The target was the SseB protein N-terminal domain-containing protein from Streptosporangiaceae.

Target sequence, possibly a single domain of the protein: MSDIPLFVPIRIGASFLSLRLFRTPSGTRTAVAFSSSARLAEVLGAEQPWTRISEPGLRGLLQDLGVVGVVVDPTVTPVQRVA

Starting antibody Fv, numbered sequentially along its heavy (H:) and light (L:) chains: VH: QVQLVQSGAEVKKPGSSVKVSCKASGYIYDTYADHWVRQAPGQGLEWIGYILPFIGRTEYNQKFKDKATITADESTNTAYMELSSLRSEDTAVYYCARSFAFRDYWGQGTLVTVSS VL: DIQMTQSPSTLSASVGDRVTITCSASSSIYNLHWYQQKPGKAPKLLIYTVDNLMSGVPARFSGSGSGTEFTLTISSLQPDDFATYYCHQGGKRPLTFGQGTKVEVK

Modelled complex:
């Protein structure tokens, strides 16, 4: 259901908010999203800040960043990429 | 589409204060930073500070710490900046800008003129 | 504070020219952005994080650099490109802008 919220990790830097992006094994950039904050905390840790967002909203944010992939509810930490 | 609309131009006397509003429409996300930037006539851009309403955090350029107060009302999707103890050197166009994930939206600017 | 210094301050050019604007930071940065501003208008983000074009920005714009030295290049200047350009660092507080480079008709 497209209106069900997703939970996405964010990076709160010195002056900017950004999405925390990851690399796939093939080397492409991807976003990671979770169906609950509990699932996010299990994979990324309890201290990982996040925001709630709809799937259409997330895809809209990623459009200008050239990021086309979103992985929902990964079971392991993807390879991390600096924001 | 996303639009930031600021309150209208103000003419103020030295020593007074002004509160500039910035209302966002069409923005659907819970997470963002609202920045304030000024531009004195014929001059460049100067960052004043920002607010992160979703965590209640406000940060200021030290230069403006005693001059500006930045607030937000999430229920009306409106940010505010109050300038106190106005002086002639505070004459400038003041912009609000909203950003998240390098999505960057700017208001039209508010001219504040301080003259005796 | 990180001082951002642009060169040149004013640049006279003709349609079709290759235009290069430089930005020097007083210490090493990585969150370097480029804005375009036309008279009476708010700034518009063109390039984020050195070399990533915003959606809708023409391919004739490009960015490069690292450390303390950065450039904005317009490969073939068009009439719409006469404007003032600012570099901006968003990595350390206070956030700072270069003084601007006005690109005007020769």

All structures and binding effects described here were predicted by computation, not measured.

## Variant 1: H:Ala101

Mutating H:Ala101 to Ser, in CDR-H3, was predicted to be helpful. The alanine had formed a backbone-to-backbone hydrogen bond with target Leu17 and rested against Leu19. Serine kept that bond, added another to the backbone of Leu19, and packed against target Ser18 and Leu61, while neighbouring H:Phe100 also reached Ser18. A small hydroxyl group probably suited the exposed backbone of this target strand. The mutation was carried forward.

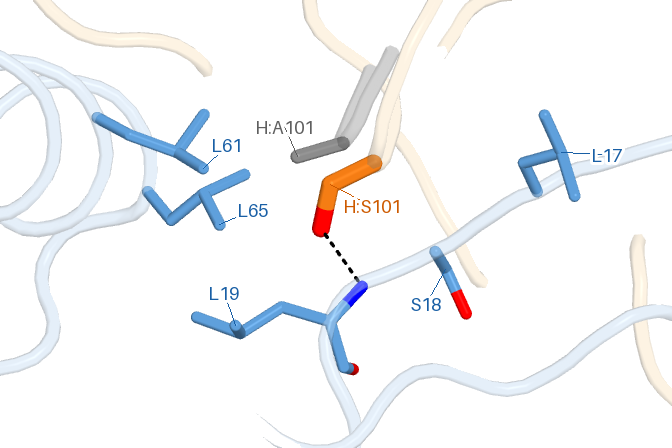
H:Ala101 to Ser beside target Leu17, Ser18, Leu19 and Leu61, with the old side chain in gray, the new one in orange and the target residues in blue. The close-ups each come from a single predicted structure, whose polar contacts are dashed; some don't hold up in repeat predictions, and the text doesn't count them.

## Variant 2: H:Tyr50

In CDR-H2, H:Tyr50 to Gln was predicted to be harmful. Tyrosine had lain against Ala14 and Ser15 in a target loop and hydrogen-bonded to the Ala14 backbone, whereas glutamine only grazed Ala14. Although glutamine can also donate hydrogen bonds, it apparently could not replace the reach and flat surface of the ring. Tyrosine was retained.

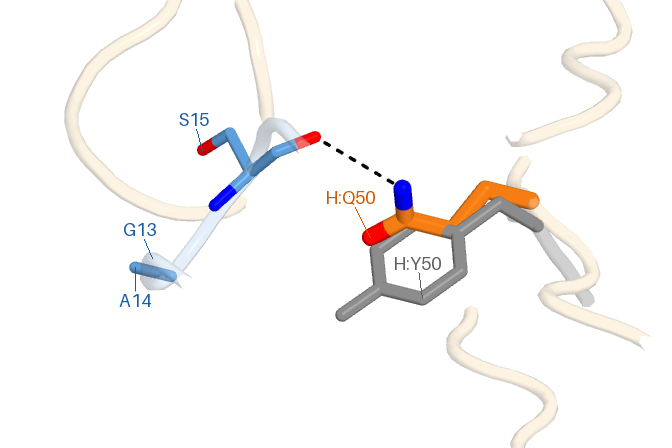
H:Tyr50 to Gln, with target Gly13, Ala14 and Ser15.

## Variant 3: H:Tyr29 and H:Thr31

Two CDR-H1 mutations, H:Tyr29 to Trp and H:Thr31 to Glu, were together predicted to be very harmful and were discarded. In the best design so far, the tyrosine had contacted target Ile53, Gly57 and Leu61 and hydrogen-bonded to the Gly57 backbone, while the threonine touched Leu17. The variant could not be placed reliably on the target. Extra bulk or a charge near this largely nonpolar surface may have been responsible, but the two effects could not be separated.

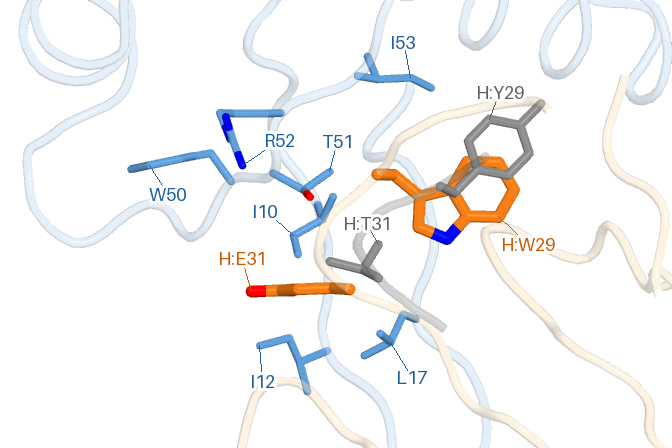
H:Tyr29 to Trp and H:Thr31 to Glu, with target residues including Leu17, Thr51, Arg52 and Ile53.

## Variant 4: H:Thr31

The single mutation H:Thr31 to Ala was predicted to be helpful. Where threonine had leaned on target Leu17, alanine settled against Thr51, and H:Phe54 gained contact with Thr51 as well. The smaller side chain may have allowed the heavy-chain loops to sit closer to that strand. This variant became the best design so far.

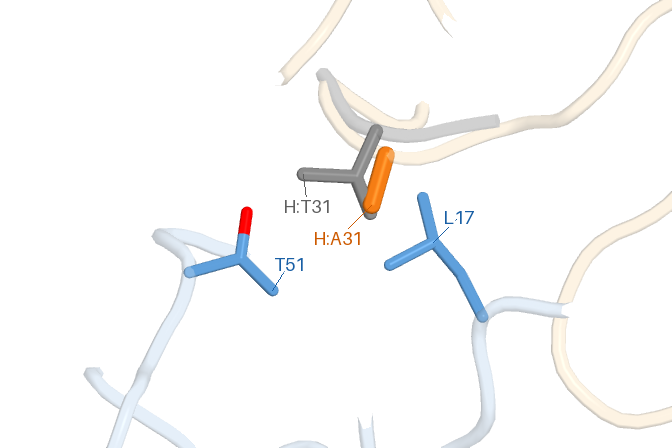
H:Thr31 to Ala, near target Leu17 and Thr51.

## Variant 5: H:Phe100

Changing H:Phe100 to Ile in CDR-H3 had a strongly harmful predicted effect. The phenyl ring had packed among target Ile10, Leu17, Ser18 and Leu61, a mostly hydrophobic patch where strands met a helix. With isoleucine, no dependable model of the complex emerged. Hydrophobicity alone thus seemed insufficient, and the site probably required the size and shape of the ring. Phenylalanine stayed.

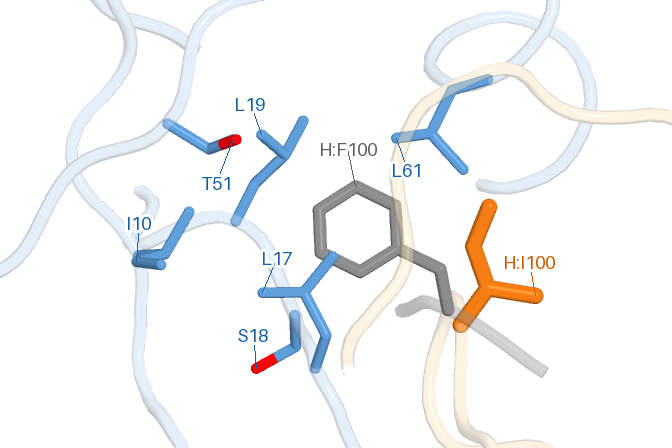
H:Phe100 to Ile, among target Ile10, Leu17, Ser18, Leu19 and Leu61.

## Variant 6: L:Arg93

In CDR-L3, L:Arg93 to Leu was predicted to be helpful and was adopted. Arginine had only brushed target Ala14 and Ser15. Leucine packed against both, and nearby L:Gly91 gained a hydrogen bond from its backbone to Ser15. These small, uncharged target residues offered arginine no charge partner, so a compact nonpolar side chain was plausibly the better match.

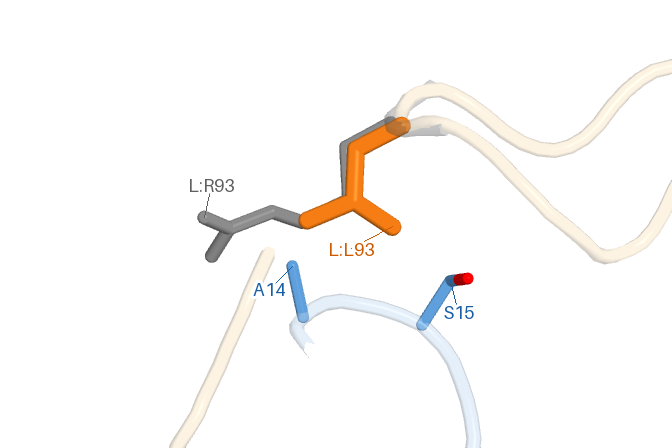
L:Arg93 to Leu, beside target Ala14 and Ser15.

## Variant 7: L:Met54 and L:Leu95

The combination of L:Met54 to Gln in CDR-L2 and L:Leu95 to Pro in CDR-L3 was predicted to be harmless, with no clear gain. The methionine's faint contact with target Asp64 and Leu65 disappeared, while proline sat more closely against Ser15 than leucine had. Elsewhere, H:Ala31, H:Phe54 and H:Ile55 lost their respective contacts with target Leu17, Thr51 and Ile12. Gains and losses may have cancelled, and the best design so far was unchanged.

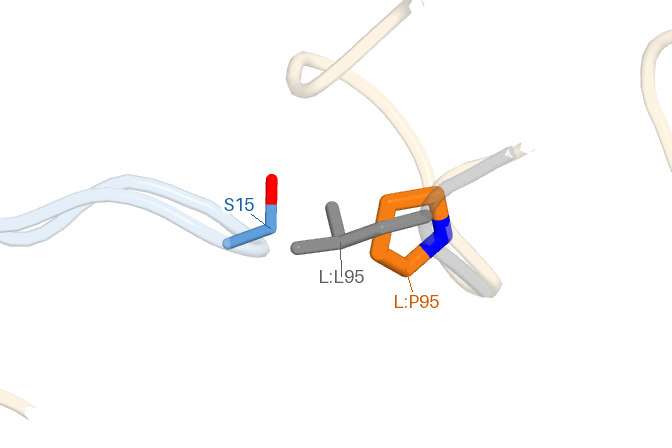
L:Leu95 to Pro beside target Ser15, with the previous binder superimposed on the new pose.

## Variant 8: H:Tyr29

A harmful effect was predicted for H:Tyr29 to Leu, which was not kept. Leucine gave up the tyrosine's packing against target Ile53, Gly57 and Leu61 and its hydrogen bond to the Gly57 backbone, and merely skimmed Thr51 and Arg52. H:Ala31 and H:Ser101 also lost packing with target Leu17 and Leu19, respectively, and L:Tyr48 lost its hydrogen bond to target Arg29. The tyrosine's ring and hydroxyl probably helped to position the whole antibody against the helix.

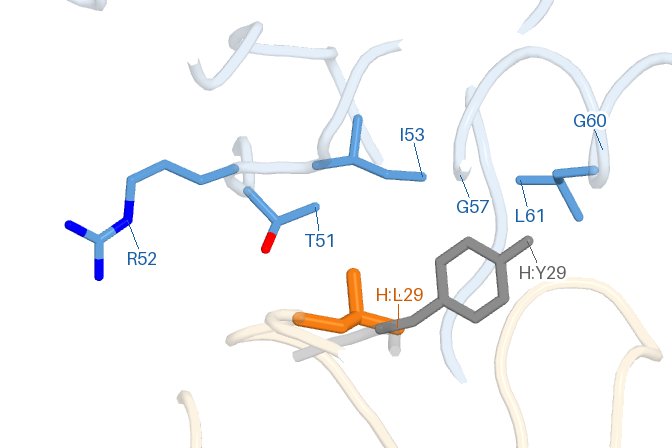
H:Tyr29 to Leu, with target Thr51, Arg52, Ile53, Gly57 and Leu61.

## Variant 9: H:Ala31, H:Leu52 and L:Leu93

This variant combined H:Ala31 to Ser, H:Leu52 to Ile in CDR-H2, and L:Leu93 to Val. It was predicted to be highly harmful and was rejected. Serine retained the alanine's contact with target Thr51 but not Leu17, isoleucine reached Leu17 where leucine had made no consistent contact, and the shorter valine largely withdrew from Ala14 and Ser15. H:Asp30 gained packing against target Arg52, but H:Tyr29 lost its bond to Gly57 and H:Phe54 left Thr51. Several modest changes of shape may have added up, although none could be blamed individually.

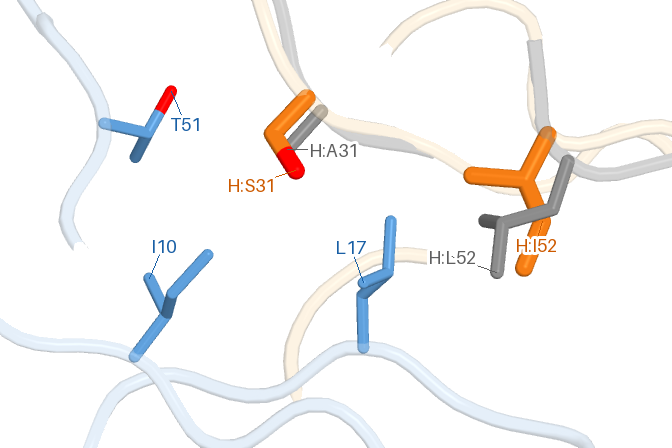
H:Ala31 to Ser and H:Leu52 to Ile, near target Ile10, Leu17 and Thr51.

## Variant 10: H:Ser101

H:Ser101 to Asp was predicted to be severely harmful. Serine had hydrogen-bonded to the backbone of target Leu17 and Leu19 while fitting against Ser18, Leu19 and Leu61. The aspartate variant yielded no trustworthy binding arrangement. A site that accommodated alanine and serine probably could not bury a larger, charged group, which is costly to remove from water. Serine was preserved.

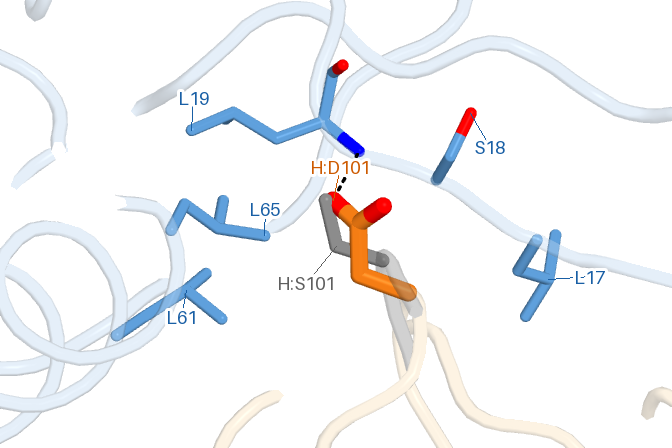
H:Ser101 to Asp, with target Leu17, Ser18, Leu19, Leu61 and Leu65.

## Variant 11: H:Ala33, L:Asn31 and L:Gly90

H:Ala33 to Val in CDR-H1, L:Asn31 to Tyr in CDR-L1 and L:Gly90 to Asp in CDR-L3 were jointly predicted to be helpful, and all were carried forward. The alanine had lacked a stable target contact, and the asparagine had scarcely reached target Phe16. Valine and tyrosine both packed against Phe16, as H:Phe102 now did, while aspartate kept the glycine's backbone hydrogen bond to target Ser15.

Enclosing the Phe16 ring from both chains seemingly outweighed the loss of H:Ala31 packing with Leu17, H:Ser101 packing with Leu19 and the L:Gly91 bond to Ser15. This variant alone did not reveal each mutation's share.

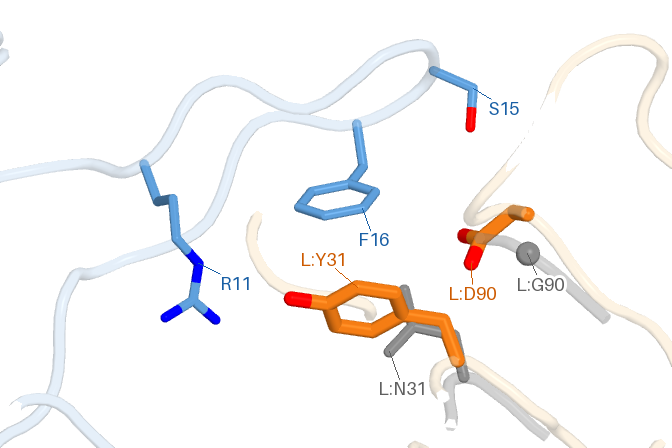
L:Asn31 to Tyr and L:Gly90 to Asp, beside target Arg11, Ser15 and Phe16.

## Variant 12: H:Tyr32

Within CDR-H1, H:Tyr32 to His was predicted to be harmful, so tyrosine remained. Both residues made only marginal contact with target Leu17, and the variant even gained packing between H:Ile28 and target Gly57. The contacts did not explain the result.

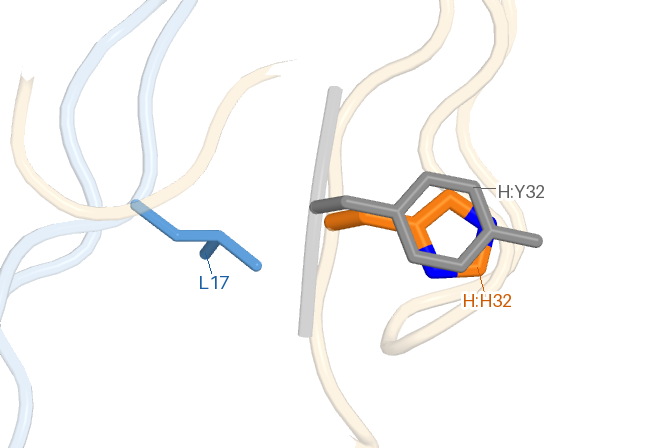
H:Tyr32 to His, near target Leu17.

## Variant 13: H:Tyr32 and L:Ser55

Pairing H:Tyr32 to Phe with L:Ser55 to Arg in CDR-L2 was predicted to be very harmful, and neither was kept. Phenylalanine grazed target Leu17 as tyrosine had, and arginine preserved the serine's packing and backbone hydrogen bond with Asp64. The losses lay elsewhere, as H:Phe54, H:Phe100 and H:Phe102 parted from target Leu17, Leu19 and Phe16, respectively. This suggested an indirect disturbance of the aromatic core, caused by either mutation or both.

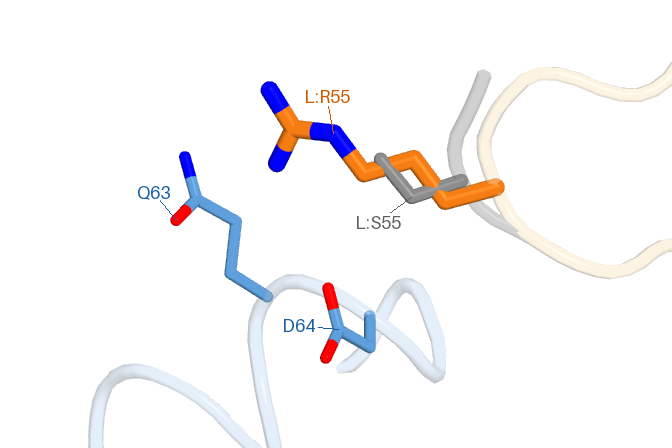
L:Ser55 to Arg, with target Gln63 and Asp64.

## Variant 14: L:Tyr31

Removing a side chain through L:Tyr31 to Gly was predicted to be harmful. Glycine made no lasting contact in place of the tyrosine's packing against target Phe16, and H:Val33 and H:Phe102 lost that ring too. The H:Tyr29 bond to target Gly57 also disappeared. Contacts gained by H:Ala31, H:Ser101 and L:Met54 with target Leu17, Leu19 and Leu65, respectively, did not compensate. The tyrosine appeared to hold the cluster around Phe16 together, and it was retained.

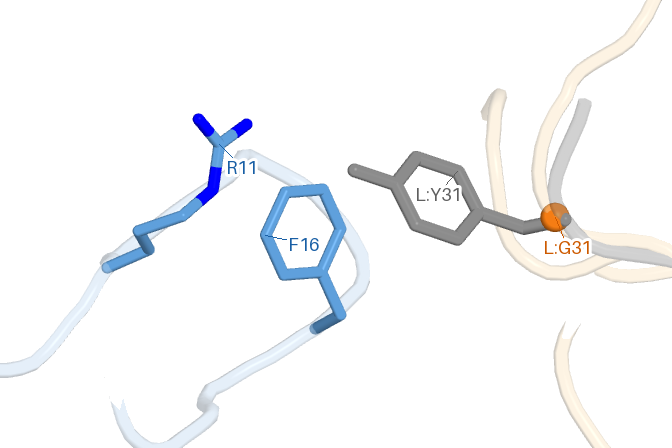
L:Tyr31 to Gly, beside target Arg11 and Phe16.

## Variant 15: H:Asp30 and L:Leu95

Together, H:Asp30 to Gln in CDR-H1 and L:Leu95 to Pro were predicted to be helpful, and both were accepted. Glutamine exchanged a salt bridge with target Arg52 for light contact with Thr51 and Arg52, while proline, like leucine, lay against Ser15. H:His35 gained packing with target Ser15 and a hydrogen bond to its backbone, and H:Phe102 reached Ser18. A closer fit around the target loop may have been worth more than the salt bridge. Proline had also appeared in the harmless variant 7, but neither mutation was tested alone.

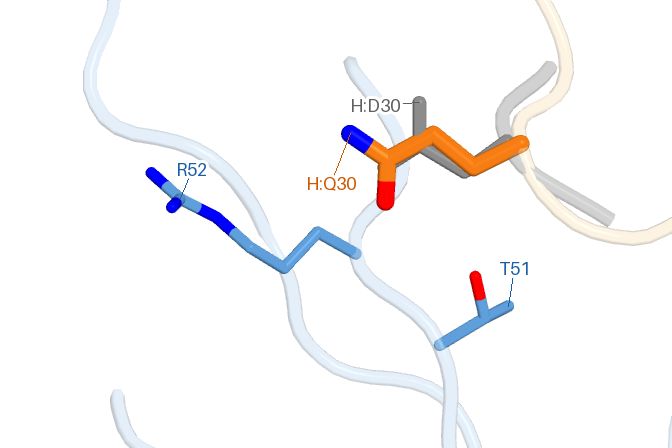
H:Asp30 to Gln, near target Thr51 and Arg52.

## The resulting design and the target's preferences

Variant 15 was the best design overall, with a confidently modelled interface and far better predicted binding than the starting antibody. It carried H:Asp30 to Gln, H:Thr31 to Ala, H:Ala33 to Val, H:Ala101 to Ser, L:Asn31 to Tyr, L:Gly90 to Asp, L:Arg93 to Leu and L:Leu95 to Pro.

Final sequence: VH: QVQLVQSGAEVKKPGSSVKVSCKASGYIYQAYVDHWVRQAPGQGLEWIGYILPFIGRTEYNQKFKDKATITADESTNTAYMELSSLRSEDTAVYYCARSFSFRDYWGQGTLVTVSS VL: DIQMTQSPSTLSASVGDRVTITCSASSSIYYLHWYQQKPGKAPKLLIYTVDNLMSGVPARFSGSGSGTEFTLTISSLQPDDFATYYCHQDGKLPPTFGQGTKVEVK

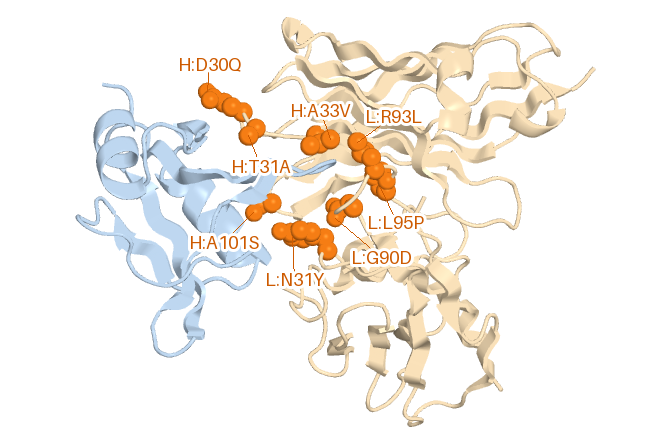
The whole final complex, with the target in pale blue, the binder in pale orange and the side chains that differ from the start as orange spheres.

The predictions favored aromatic side chains at the main anchors: H:Phe100 on the patch around target Ile10, Leu17 and Leu61, H:Tyr29 against the helix at Gly57, and H:Tyr50 on the loop at Ala14. They also favored surrounding target Phe16 with L:Tyr31, H:Val33 and H:Phe102. Beside the target strands, small uncharged residues were preferred, with H:Ser101 bonding to the backbone and H:Ala31 lying against Thr51, while nonpolar L:Leu93 suited Ala14. The salt bridge from H:Arg103 to target Asp64 and the hydrogen bonds from L:Tyr48 to target Arg29 and Leu65 also featured in the modelled interface, although neither binder residue was varied.

The predictions argued against replacing the anchoring rings with nonaromatic residues, placing aspartate at H:101 or putting histidine at H:32. Overall, they favored a binder that covered the target's hydrophobic surface with rings and met its exposed backbone with well-placed hydrogen bonds.